# Mutating a nanobody against an aromatic ring hydroxylase

Target, an aromatic ring hydroxylase: MITTKEDLIPLFKQVEDPELHIDVWTLGLIYEYDIDQEKNVKVKMTFTTPFCPYGPELVDRIKDKIADAGGKTLDIEVTFDPPWQPSEELREMMGM

Starting nanobody, numbered sequentially like the target: QVQLVESGGGLVQAGGSLRLSCAASGYSISSLNMGWFRQAPGKEREGVAAMYASGDLTLYADSVKGRFTISRDKGKNTVYLQMDSLKPEDTATYYCAAQLEDSSDDEDIQWGQGTQVTVSS

The two are predicted to dock like this:
């Protein structure tokens, strides 16, 4: 059951981009995340490309993970800003 | 091959509104991820708003959230960008973009010719 914002991180790590096989947290796709005392969850995220074909699936999987962990509501916002950029560690992992 | 025609650009005073239209042909918009991008002189093209083919997921740039609204009319095969509370920094050429929902190649994005939006103070 989720209680603090840190409890959300393991849930993000369970959701992988199906093309890259790297979870959305490690990819750096999660820009903002929070949970209030009533278990209302707020997530701001992006995709690796503007029209990522797996975008709706990723959002749905995040919603399912949060609901299964006791989230009451989920407000998930997907944004272009800032444009996604991989971390240095991730660049090395992907041969970028 | 999808063809995109933008319209609705123009000159408007700060605080004003415009509605951009993007008529698609060649494919139903129900099969397209579609969106609006913009480019000001000397700047990189940036995403403004997008809508996935399902209609269940929309994206906005932070700078336009709450002011711009993407929508569509399946009967007219057209995507719209309603732009309210316009600011001078919204001045740019606005491009409609589309990609088949099952395409994974960014180079398959089809672009319109662009429509100019100029916001004066």
């Amino acid at each position: 059951m989720i209680t603090t914002k840190e409890d959300l991180i393991p849930l993000f790590k369970q959701v992988e981009d199906p093309e890259l096989h790297i979870d959305v947290w490690t990819l750096g796709l999660i820009y903002e995340y929070d949970i209030d005392q009533e278990k209302n969850v707020k997530v701001k995220m992006t995709f690796t490309t503007p029209f990522c074909p797996y975008g709706p699936e990723l959002v749905d999987r995040i919603k399912d993970k949060i609901a299964d962990a006791g989230g009451k509501t989920l407000d998930i916002e997907v944004t272009f800003d800032p444009p996604w950029q991989p971390s240095e560690e991730l660049r090395e992992m992907m041969g970028m | 091959q999808v063809q995109l025609v933008e319209s609705g650009g123009g000159l408007v005073q700060a605080g004003g509104s415009l509605r951009l239209s993007c008529a698609a042909s060649g494919y139903s918009i129900s099969s397209l991820n579609m969106g609006w991008f913009r480019q000001a002189p000397g700047k990189e093209r940036e995403g403004v708003a997008a809508m996935y083919a399902s209609g269940d997921l929309t994206l906005y740039a932070d700078s336009v959230k709450g002011r711009f609204t993407i929508s569509r009319d399946k009967g007219k095969n057209t995507v719209y960008l309603q732009m309210d509370s316009l600011k001078p920094e919204d001045t740019a050429t606005y491009y409609c973009a589309a990609q088949l929902e099952d395409s994974s190649d960014d180079e398959d994005i089809q672009w319109g010719q662009g429509t100019q939006v100029t916001v004066s103070s």

All structures and changes in binding described here were predicted, not measured.

## G35L

Taken on its own, G35L appeared to disfavor predicted binding strongly. In the starting nanobody, which remained the working design, Gly35 of CDR1 only grazed the target's Phe51. With leucine there, the complex could not be modelled reliably. Glycine has no side chain, so leucine may have filled space that the target's ring needed.

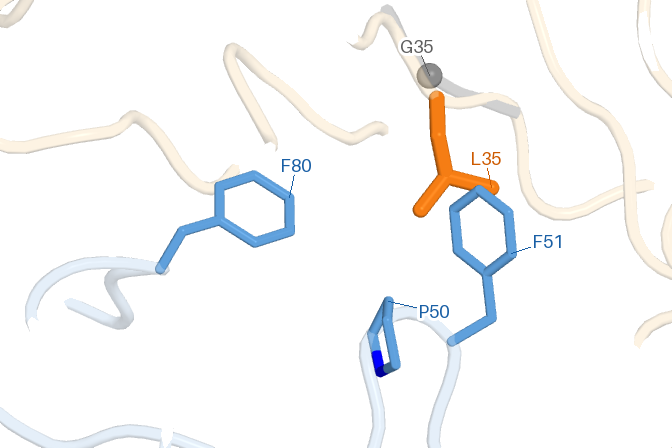
G35L laid onto the earlier design's pose near target Pro50, Phe51 and Phe80, with the old side chain gray, the new one orange and target residues blue. The close-ups each come from a single predicted structure, whose polar contacts are dashed; the description keeps to bonds found in a majority of the models.

## S103R

S103R was expected to leave affinity for the target about the same, and was not kept. Serine and arginine at this CDR3 position both made only glancing contact with the target's Pro53. The longer, positively charged side chain evidently found no new partner.

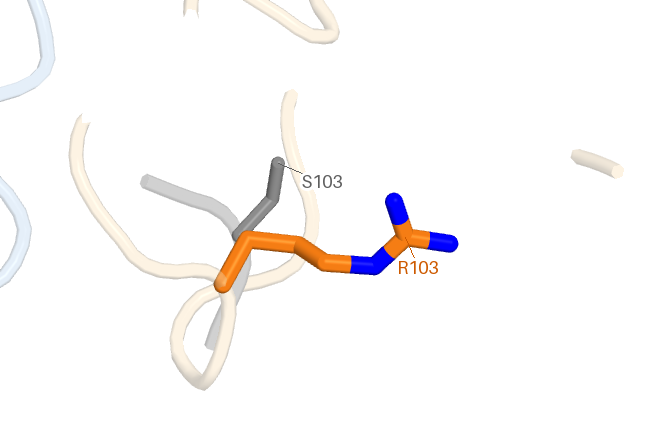
S103R, with no target residue close enough to be drawn.

## G35W+A50V

Set against the working design, G35W+A50V was predicted to bind far more weakly and was dropped. The binder's Ala50, in CDR2, had rested against target Phe51 and Phe80, with Gly35 also near Phe51. The candidate yielded no dependable complex. Crowding by tryptophan would fit the G35L result, but the valine's share could not be separated.

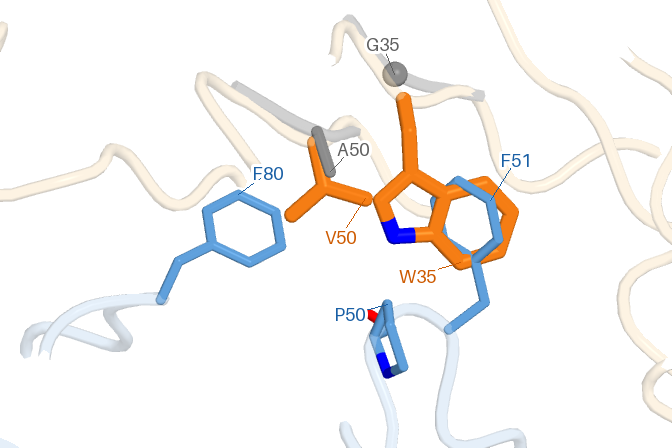
G35W+A50V laid onto the earlier design's pose beside target Pro50, Phe51 and Phe80.

## Y52T

The computed outcome for Y52T was strongly negative for binding, and tyrosine stayed. The binder's Tyr52, in CDR2, had lain against target Phe47, Phe51, Cys52 and Pro56 and hydrogen-bonded to the Cys52 backbone. Threonine left the binding arrangement uncertain. Although it retains a hydroxyl, it probably lacked the reach and broad ring surface to span this patch.

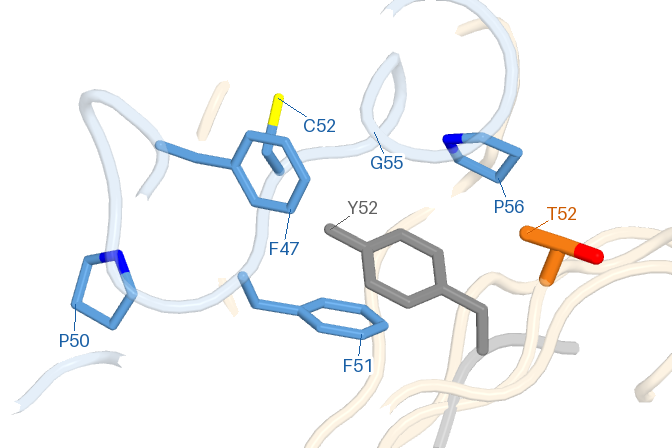
Y52T among target Phe47, Pro50, Phe51, Cys52, Gly55 and Pro56.

## L59M

The predicted effect of L59M on binding was an improvement, and this candidate became the working design. Like the leucine before it, the methionine in CDR2 contacted target Phe47, Val78 and Phe80. Its flexible, unbranched chain may have fitted that hydrophobic surface better. An unfavorable approach between binder Glu46 and target Asp81, both negative, also disappeared.

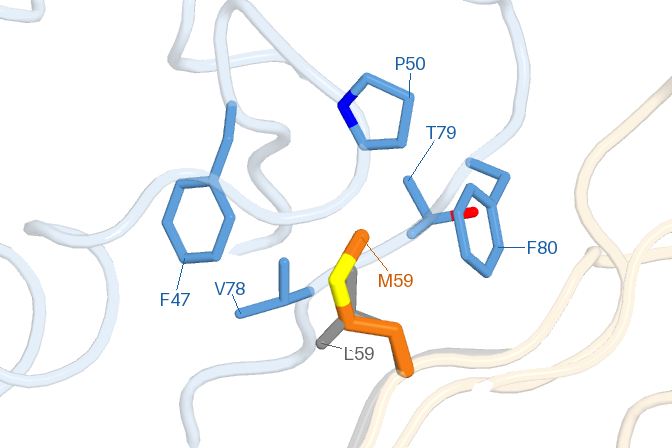
L59M beside target Phe47, Pro50, Val78, Thr79 and Phe80.

## Y52P+L57F+S103I

Y52P+L57F+S103I was predicted to make the binder far less potent at binding, and was discarded. It replaced the binder's Tyr52 and also Leu57, a CDR2 residue touching target Phe47 and Pro56. No trustworthy complex emerged. Losing the tyrosine ring could have been enough, as Y52T suggested, so little was learned about the other mutations.

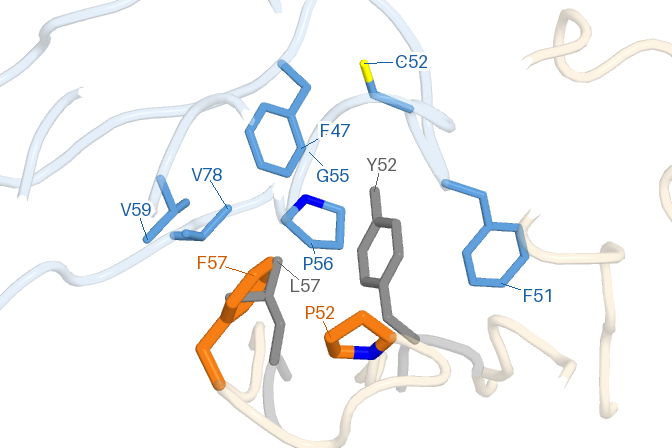
Y52P and L57F near target Phe47, Phe51, Cys52, Pro56 and Val59.

## D102E+D106E+I109V

Taken together, D102E+D106E+I109V appeared neutral for predicted binding, and the working design stood. All were conservative CDR3 changes. Binder position 102 still had no steady partner, Glu106 met target Thr49 as aspartate had, and the shorter Val109 still reached target Phe51.

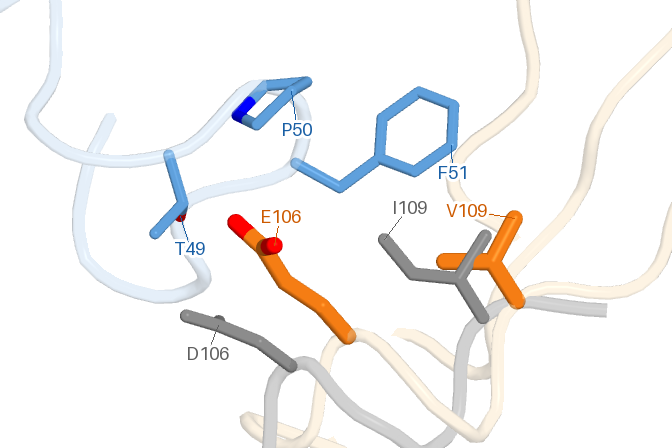
D106E and I109V beside target Thr49, Pro50 and Phe51.

## Q99L+I109V

Q99L+I109V was expected to leave affinity essentially intact and was not adopted. Both CDR3 positions contacted the target's Phe51 before and after. Replacing a polar amide with leucine beside an aromatic ring was chemically reasonable, but this pair brought no evident gain.

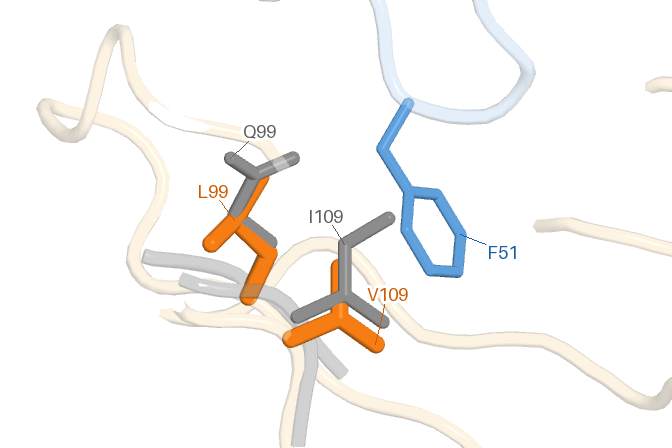
Q99L and I109V next to target Phe51.

## N33Y+A50G+Y52F

Compared with the working design, N33Y+A50G+Y52F was inferior in predicted binding and was set aside. In CDR1, Tyr33 kept asparagine's contact with target Phe51 and added contact with target Pro53, including a hydrogen bond to its backbone. However, binder Gly50 lost Phe51 and only brushed target Phe80, while binder Gln99 also lost Phe51.

The binder's Phe52 kept target Phe47 and Pro56 and reached Gly55, but gave up Phe51, Cys52 and the hydrogen bond, for which it had no hydroxyl. These losses plausibly outweighed the additions, although no single mutation could be blamed.

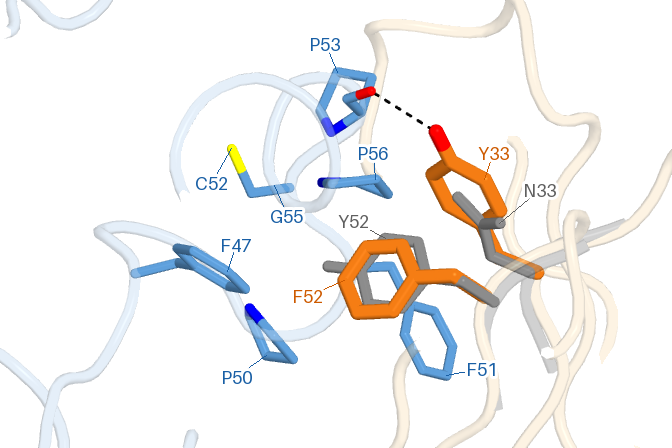
N33Y and Y52F near target Phe47, Phe51, Cys52, Pro53, Gly55 and Pro56.

## Y52V+L57N+S103N+D106F

For Y52V+L57N+S103N+D106F, the computed outcome was sharply negative for binding, and nothing was carried forward. The model could not place this binder with any certainty. Valine removed the ring at binder position 52, and Asn57 put a polar group where leucine had met target Phe47 and Pro56. Either could have weakened the hydrophobic contact, and the CDR3 mutations could not be judged separately.

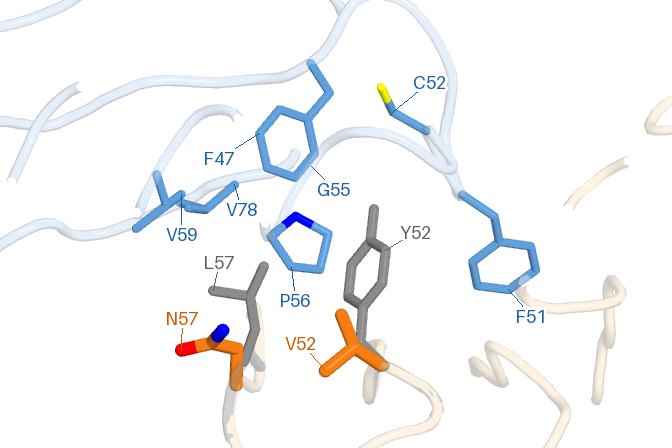
Y52V and L57N laid onto the earlier design's pose near target Phe47, Phe51, Pro56 and Val59.

## A50F+T58V+S103R

The predicted effect of A50F+T58V+S103R was a large reduction in binding, so the working design was retained. Binder Ala50 had contacted target Phe51 and Phe80, while Thr58 in CDR2 had just skimmed target Val78. The candidate gave no reliable complex. Since S103R had been neutral alone, suspicion fell on the CDR2 mutations, but the contacts could not distinguish between them.

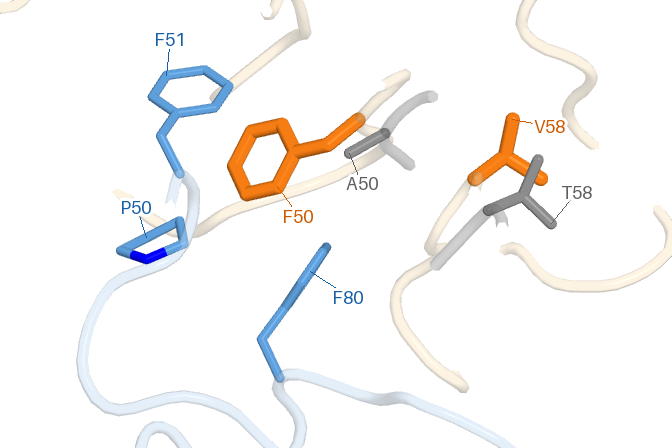
A50F and T58V, with target Pro50, Phe51 and Phe80.

## I109V

I109V was modelled as leaving the binder about equally potent at binding, and was not retained. Valine preserved isoleucine's contact with the target's Phe51, suggesting that the extra carbon of isoleucine mattered little here.

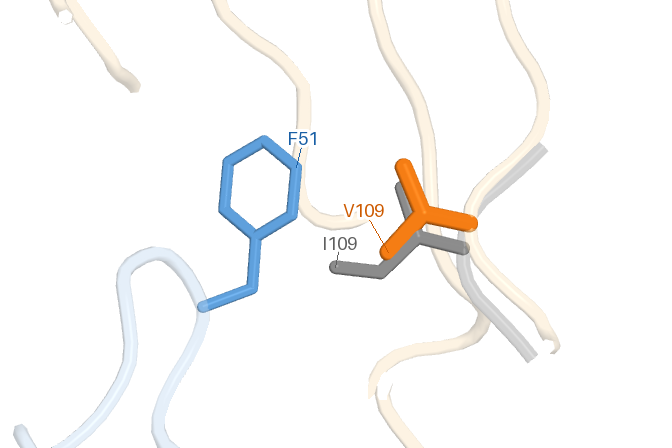
I109V beside target Phe51.

## A50Y+D102E

As a pair, A50Y+D102E appeared to disfavor predicted binding and was dropped. The binder's Tyr50 contacted target Phe51 and Phe80, as alanine had, but binder Asn33, Tyr52 and Gln99 all lost contact with Phe51. Glu102 had no steady partner. The new ring may have disturbed how the surrounding side chains held Phe51, without enough compensation.

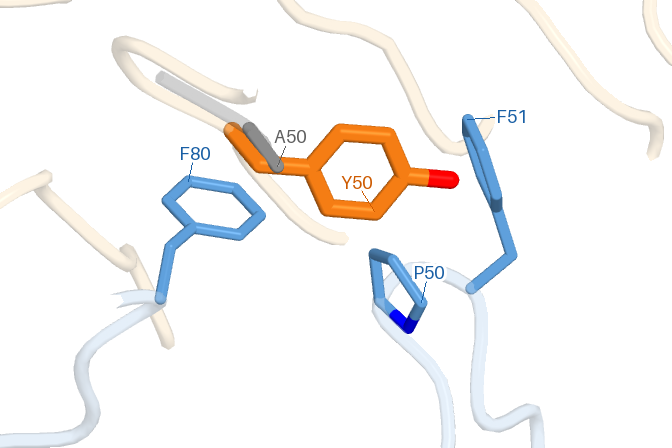
A50Y beside target Pro50, Phe51 and Phe80.

## D106E+I109V

D106E+I109V was expected to leave affinity roughly unchanged, and the working design again stood. Binder position 106 stayed against target Thr49 and position 109 against target Phe51. Each mutation preserved both the chemical character and the partner of the original residue.

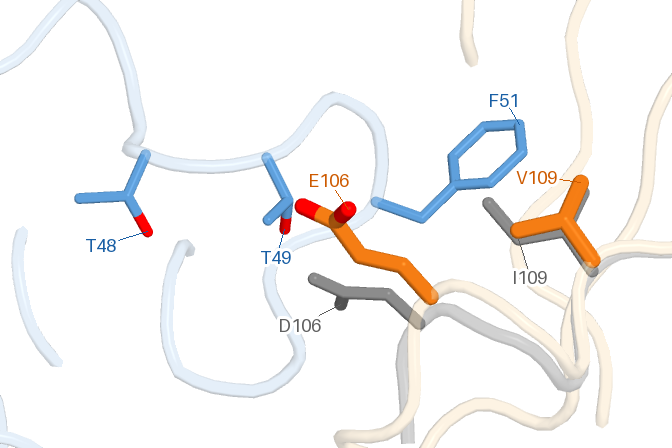
D106E and I109V near target Thr48, Thr49 and Phe51.

## A50Y+D106E+I109V

Set against the working design, A50Y+D106E+I109V was superior in predicted binding and replaced it. Binder Tyr50 again met target Phe51 and Phe80, but Glu106 now hydrogen-bonded to target Thr49 and touched Phe51. Binder Val109 kept its contact with Phe51, and framework Trp111 gained one.

The binder's Asn33 lost Phe51, and its Tyr52 lost Phe51 and its side-on contact with target Cys52. Target Pro50, however, gained a backbone hydrogen bond from Tyr52 and a contact with binder Met59.

D106E+I109V had been neutral, and A50Y had been unfavorable alongside D102E, so the gain seemed to depend on the combination. The longer glutamate and smaller valine may have accommodated the target loop as it shifted around the new ring.

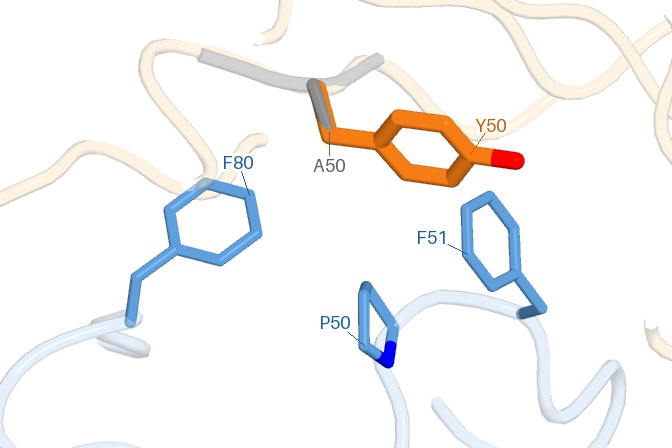
A50Y with target Pro50, Phe51 and Phe80.

## S54T+Q99L

The computed outcome for S54T+Q99L was positive for binding, and both mutations entered the working design. Position 54 in CDR2 had no steady target contact with either residue, and binder Leu99 only grazed target Phe51, as glutamine by then did.

Elsewhere, binder Tyr52 reached target Gly55, and Glu106 settled against target Thr49. The binder's Tyr52 and Met59 lost their links to target Pro50, and its Ser104 lost target Pro53. These mixed changes did not clearly explain the gain.

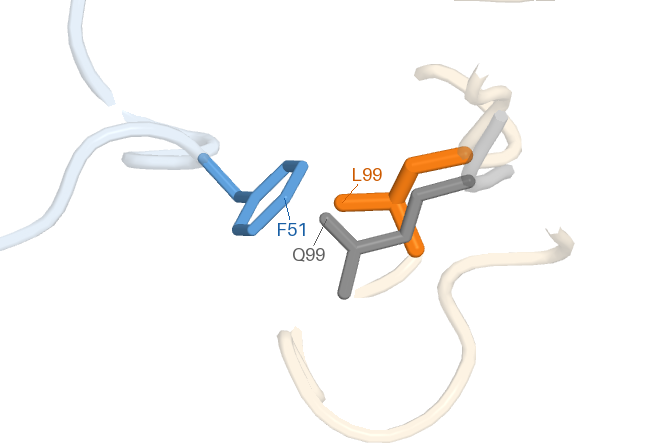
Q99L beside target Phe51.

## D56G+A97T+E101K+D102E

The predicted effect of D56G+A97T+E101K+D102E was an improvement in binding, and all four mutations were kept. Position 56 in CDR2 remained without a steady partner. In CDR3, Thr97 skimmed target Phe51 as alanine had, while Lys101 and Glu102 came into slight contact with target Pro53.

Binder Tyr52 and Met59 regained their links to target Pro50, and framework Tyr60 formed a backbone-to-backbone hydrogen bond with target Val78. Meanwhile, binder Phe37 lost Pro50, and Tyr52 lost target Gly55 and its hydrogen bond to the target's Cys52 backbone. Altered loop shape, or less negative charge facing an acidic target, might have helped, but no mutation was isolated.

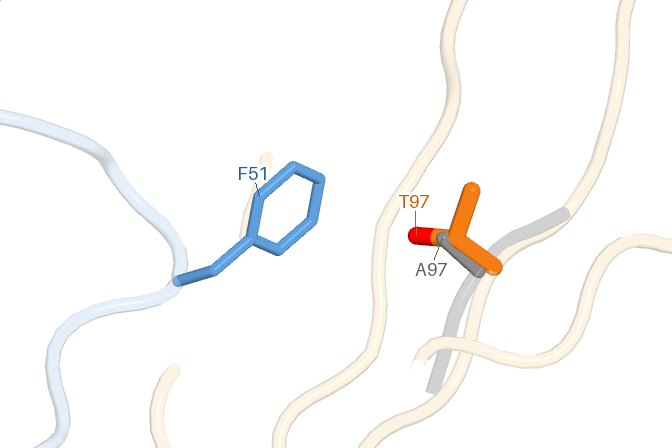
A97T beside target Phe51.

## The final design

The last working design was the best overall, with a confidently modelled interface and far better predicted binding than the start. It carried A50Y+S54T+D56G+L59M+A97T+Q99L+E101K+D102E+D106E+I109V.

Final sequence: QVQLVESGGGLVQAGGSLRLSCAASGYSISSLNMGWFRQAPGKEREGVAYMYATGGLTMYADSVKGRFTISRDKGKNTVYLQMDSLKPEDTATYYCTALLKESSDEEDVQWGQGTQVTVSS

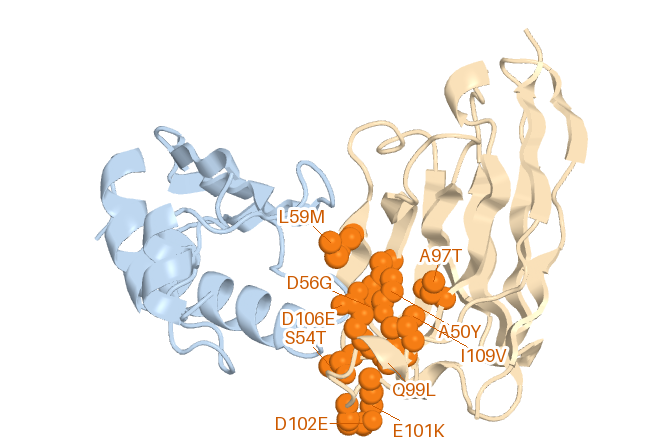
The whole final complex, with the target pale blue, the binder pale orange and side chains that differ from the start as orange spheres.

## What the target wants from a binder

The predictions favored an aromatic and hydrophobic enclosure for the target's loop residue Phe51, formed by binder Phe37, Tyr50, Leu99, Val109 and Trp111, together with Glu106. Tyrosine at position 50 helped only in the company of Glu106 and Val109. Glycine remained the preferred residue at binder position 35.

Across target Phe47, Pro56, Val78 and Phe80, the predictions favored the CDR2 set of Tyr52, Leu57 and Met59. Tyrosine offered both a ring and a hydrogen bond to the target backbone, and methionine outperformed leucine at position 59.

The polar edge was never mutated, so its importance was untested. There, binder Tyr60 hydrogen-bonded through its backbone to target Val78, Thr79 and Phe80. Binder Asp62 and Lys65 formed salt bridges with target Lys44 and Glu77, respectively, although Asp62 also lay near the like charges of target Glu77 and Asp81.

The predictions argued against bulk at binder position 35, against removing the aromatic ring at 52, and against enlarging 50 without regard to the other residues around the target's Phe51.